User: The target is a bacterial DUF2190 family protein: MVLTENYDAEGKVGALILYKVAGGAHIYKGALVCLNGDGYAVGGSDTAGYKFIGVAYEEVDNSGGSDGEVSIRVLKTGSFLYPIESSQQSDLGASAYVKDDGEVALTTTNSILAGYICERPSASSVRVRIDNAVR

The starting design is a 67-residue minibinder: MSEDEREFMSRLNDAMDEAFDRAERAGGGEAAGIAEFFRYWDALKPYLSKEQRRAMISFLFRRYQRV

Where do they meet?

Model: Binder helices 2 and 3 lie against target strands and loops, including Tyr28 to Gly30, Phe80 to Pro83, Asp101 to Glu103 and the loop around Ser124. The structures and binding effects here, however plausible, are computed rather than measured. Each design modifies the template, meaning the best design so far.

User: Say we engineer F38I and L60M into the binder. Gain, loss, or no real change?

Model: A large predicted loss. In the template, binder Phe38 rests on target Tyr82, Pro83 and Ser125, and binder Leu60 on target Leu81. The variant has no reliable placement, and neither swap can be blamed separately.

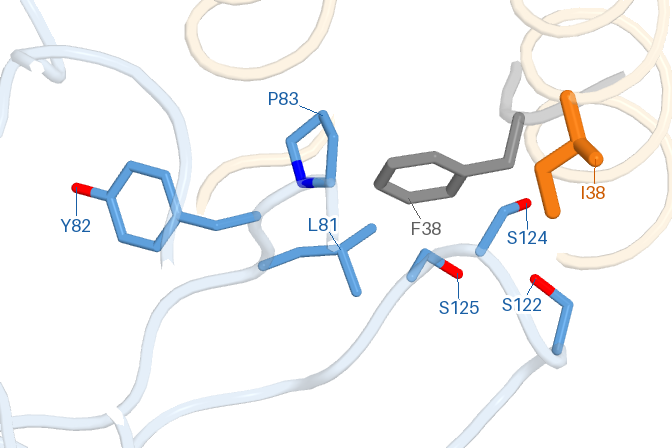
F38I near target Tyr82, Pro83 and Ser125, with the old side chain gray, the new one orange and target residues blue. These views use one predicted model apiece and draw its polar contacts as dashes; the discussion ignores those that don't recur across predictions.

User: Statement: I57L would impair recognition of the target. True?

Model: True, predicted recognition is impaired. Binder Ile57, on helix 3, fits against target Tyr82, Pro83 and Gly102. Leucine leaves the docking uncertain despite being the same size, which suggests that the position of the branch matters.

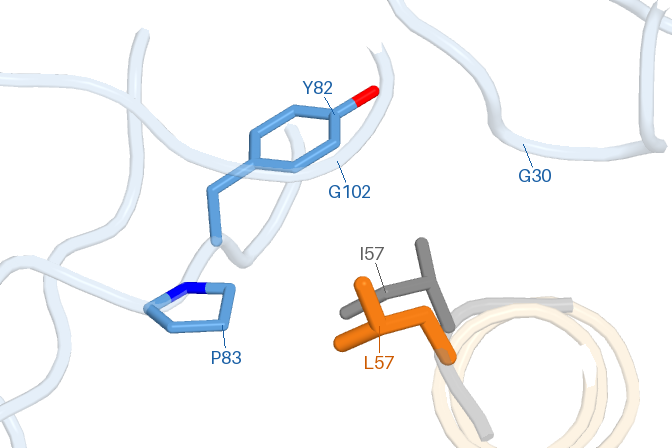
I57L beside target Tyr82, Pro83 and Gly102.

User: True or false: F61T would boost predicted affinity.

Model: False; predicted affinity drops sharply. Binder Phe61 reaches from helix 3 to target Lys29, Gly30, Val55, Leu75 and Phe80. No dependable complex emerges with threonine, which is probably too small and polar to fill this largely hydrophobic patch.

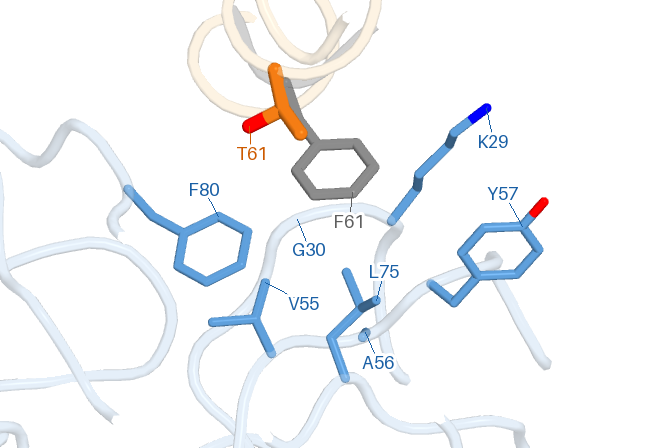
F61T overlaid on the template's pose, among target Val55, Leu75 and Phe80.

User: Suppose we introduce R54L. Gain, loss, or little change?

Model: A heavy computed loss. Binder Arg54, on helix 3, lies against target Tyr28 and forms a salt bridge with target Asp101. Leucine cannot pair with that carboxylate, which may be why the binder finds no clear position.

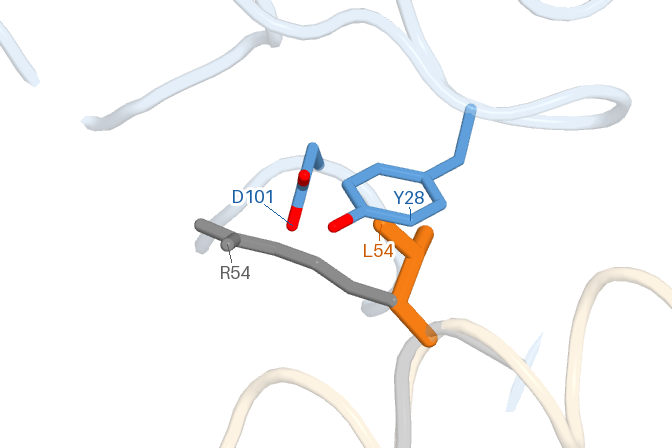
R54L superimposed on the template's pose, beside target Tyr28 and Asp101.

User: I34L would impair recognition. Is that true?

Model: True, modelled recognition suffers badly. Binder Ile34, on helix 2, nestles against target Leu81 and Pro121, while the leucine version cannot be placed with confidence. Hydrophobicity apparently needs the matching shape here.

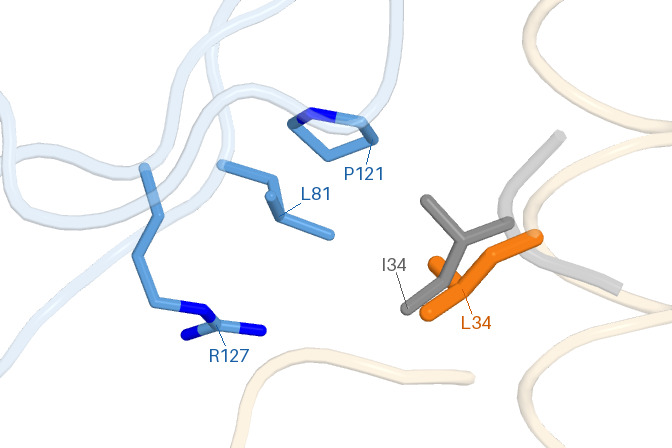
I34L next to target Leu81 and Pro121.

User: True or false: S58L with Q65E would raise expected affinity.

Model: False; expected affinity falls steeply. On helix 3, binder Ser58 hydrogen-bonds to the backbone of target Lys29, and binder Gln65 leans on target Phe80. The swaps remove a hydroxyl and put a charge by an aromatic ring. Either could hurt, and there is no trustworthy structure to inspect.

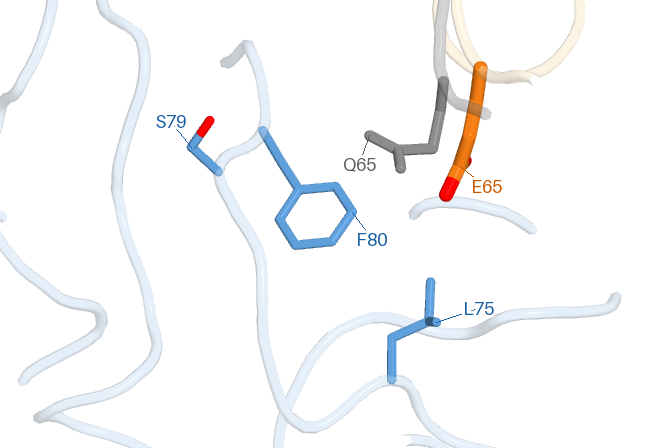
Q65E laid onto the template's pose, near target Ser79 and Phe80.

User: Say we make R62D. Does binding gain, lose or hold?

Model: A large predicted gain, and this becomes the template. Binder Arg62, on helix 3, sits against target Lys29, positive beside positive. Aspartate keeps the contact and adds a salt bridge, the likely source of the benefit. Nearby, binder Tyr64 gains packing with target Leu81 and a backbone hydrogen bond to target Arg127, while binder Arg66 and target Ser79 bond backbone to backbone.

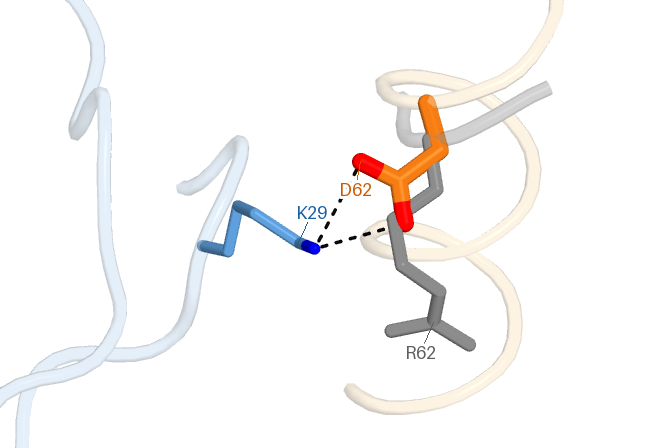
R62D beside target Lys29.

User: Statement: S58L alone would impair recognition. True?

Model: True, predicted recognition is much poorer, with no settled binding mode. Leucine cannot make binder Ser58's hydrogen bond to the target Lys29 backbone, and its bulk may crowd the site. This swap could account for the earlier loss alongside Q65E, whose own effect stays unknown.

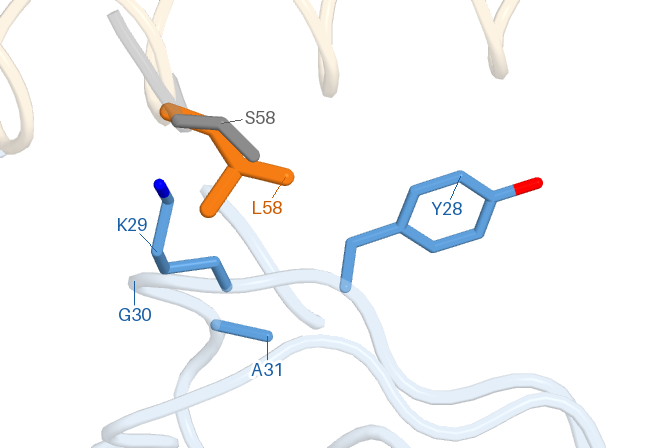
S58L overlaid on the template's pose, by target Tyr28, Lys29 and Gly30.

User: True or false: W41M plus F61Q would boost computed affinity.

Model: False; computed affinity goes far down, and the docking is unreliable. Binder Trp41, on helix 2, covers target Pro83 and Glu103, while binder Phe61 fills the patch around target Val55. Two broad rings give way to flexible chains, probably costing packing, though tryptophan's share is not isolated.

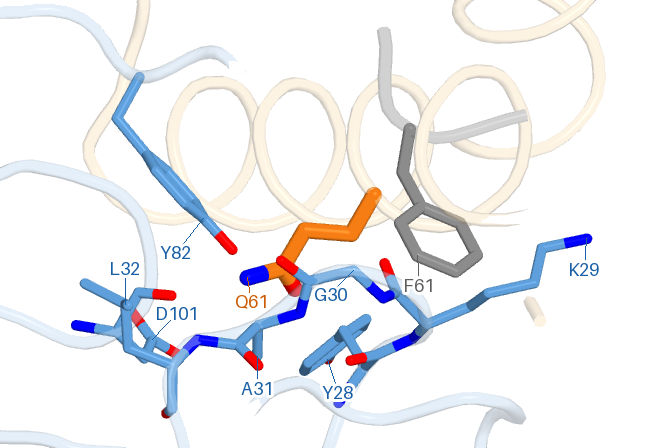
F61Q superimposed on the template's pose, near target Lys29, Gly30 and Tyr82.

User: Say we engineer in D62L. Gain, loss, or no real change?

Model: A large modelled loss. Binder Leu62 still touches target Lys29, but the salt bridge is gone. That points to charge, more than contact, as aspartate's contribution.

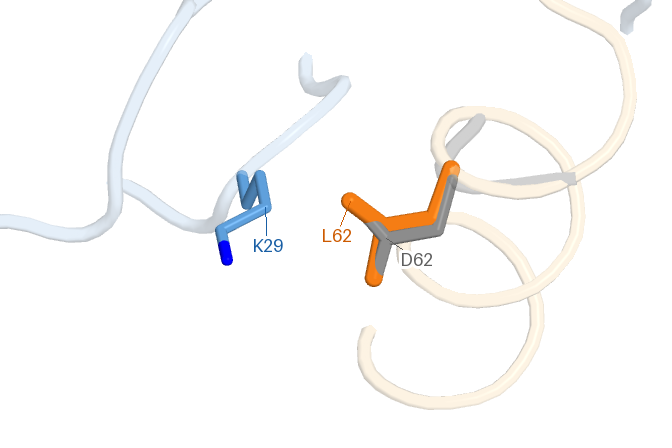
D62L next to target Lys29.

User: F38N with F61A would impair recognition. True?

Model: True, and severely so in the prediction. Binder Phe38 spans target Leu81 to Pro83 and Ser125 in this template, and binder Phe61 meets the patch around target Phe80. Asparagine and alanine presumably cover too little of these surfaces, and no convincing complex results.

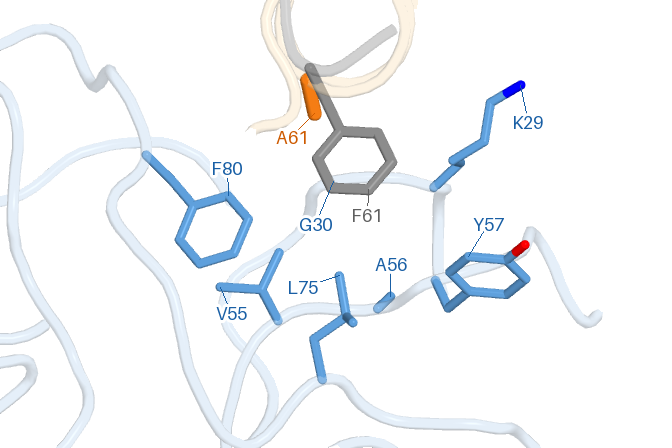
F61A laid onto the template's pose, among target Val55, Leu75 and Phe80.

User: True or false: F38L would increase predicted affinity.

Model: False; predicted affinity is far lower. Binder Leu38 contacts target Ser124 and Ser125 but gives up target Leu81, Tyr82 and Pro83, suggesting that the ring is needed to reach that strand. Binder Asp42 also loses its hydrogen bond to target Ser124. A new salt bridge from binder Glu30 to target Arg127 and contact from binder Glu51 to target Tyr28 do not compensate.

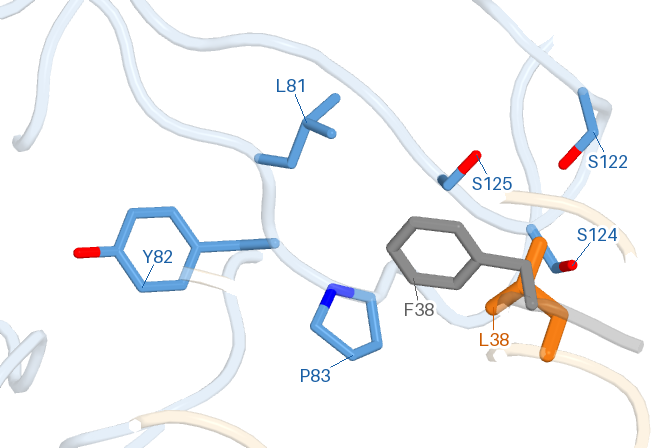
F38L beside target Leu81, Tyr82, Pro83, Ser124 and Ser125.

User: Suppose the swap is D62E. Gain, loss, or neither?

Model: No real change is predicted, so the template keeps Asp62. Glutamate preserves both the packing and the salt bridge with target Lys29, which seems to accept an acid of either length.

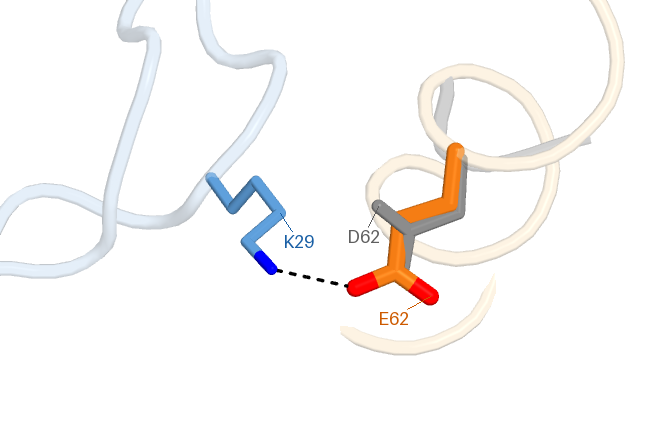
D62E alongside target Lys29.

User: Statement: Q65N would impair recognition. True?

Model: Not true; predicted recognition improves, and the swap joins the template. Binder Asn65 stays against target Phe80, adds contact with target Leu81 and hydrogen-bonds to its backbone. The shorter amide appears better placed for that strand. There are trade-offs: binder Ile57 loses target Tyr82, binder Tyr64 loses target Leu81 and Arg127, and binder Arg66 approaches the like charge of target Lys29.

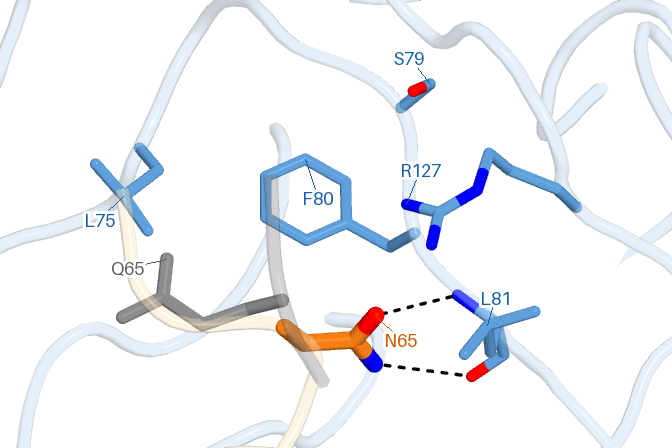
Q65N near target Phe80, Leu81 and Arg127.

User: True or false: K45N with V67F would boost expected affinity.

Model: False; expected affinity declines greatly. Binder Lys45, on helix 2, forms a salt bridge with target Glu103, albeit near target Lys99, whereas asparagine makes no lasting contact. At the binder's tail, Val67 only grazes target Leu75, while phenylalanine settles against target Leu75, Gly78 and Phe80. The lost bridge may outweigh the added packing, but the ring could itself be unhelpful.

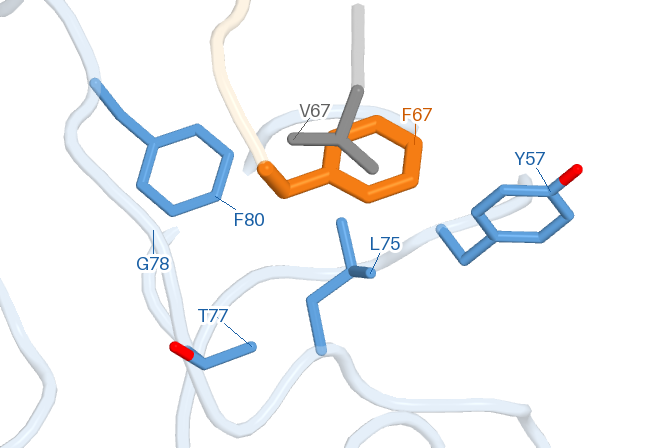
V67F beside target Leu75, Gly78 and Phe80.

User: Say we engineer in A35R and Q52M. Gain, loss, or no real change?

Model: A predicted gain, and both swaps enter the template. Neither binder Ala35, on helix 2, nor binder Gln52, on helix 3, holds a steady target contact. Afterward, Arg35 just brushes target Pro121 and Met52 still has no stable partner. The contacts do not explain this result, and neither swap can be credited alone.

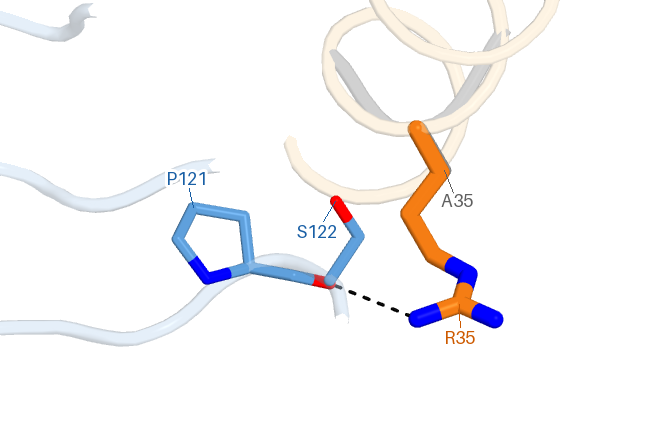
A35R near target Pro121 and Ser122.

User: Which design is best overall?

Model: The one carrying A35R, Q52M, R62D and Q65N. It is predicted to bind far better than the start, with a confidently modelled interface.

Its sequence is: MSEDEREFMSRLNDAMDEAFDRAERAGGGEAAGIREFFRYWDALKPYLSKEMRRAMISFLFDRYNRV

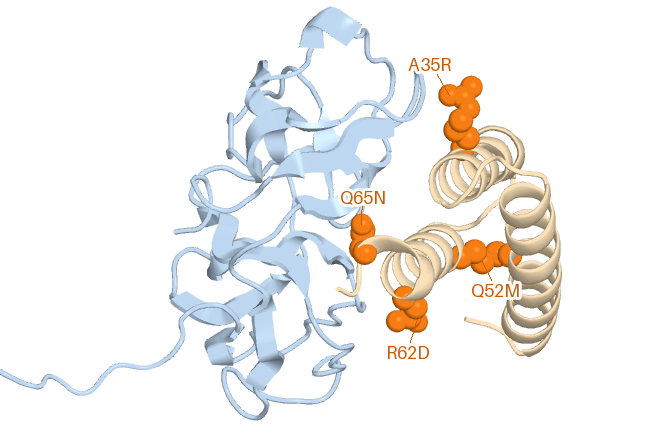
The final complex, with the target pale blue, the binder pale orange and side chains that differ from the start as orange spheres.

User: What does this target want from a binder?

Model: The predictions favor a closely fitted hydrophobic center: binder Phe38 over target Leu81 to Pro83, binder Phe61 against target Val55, Leu75 and Phe80, and isoleucine at binder positions 34 and 57.

Around it, they favor specific polar partners: an acid at binder position 62 for target Lys29, binder Arg54 for target Asp101 and Tyr28, and the short side chains of binder Ser58 and Asn65 for hydrogen bonds to the target backbone. Binder Trp41, Lys45 and Leu60 seem worth keeping, as does the Arg35 and Met52 pair, though that evidence comes only from combined swaps.

They disfavor shrinking either interface phenylalanine, placing a positive or nonpolar side chain at binder position 62, and using leucine at binder positions 34, 54, 57 or 58, even where it looks like a conservative choice.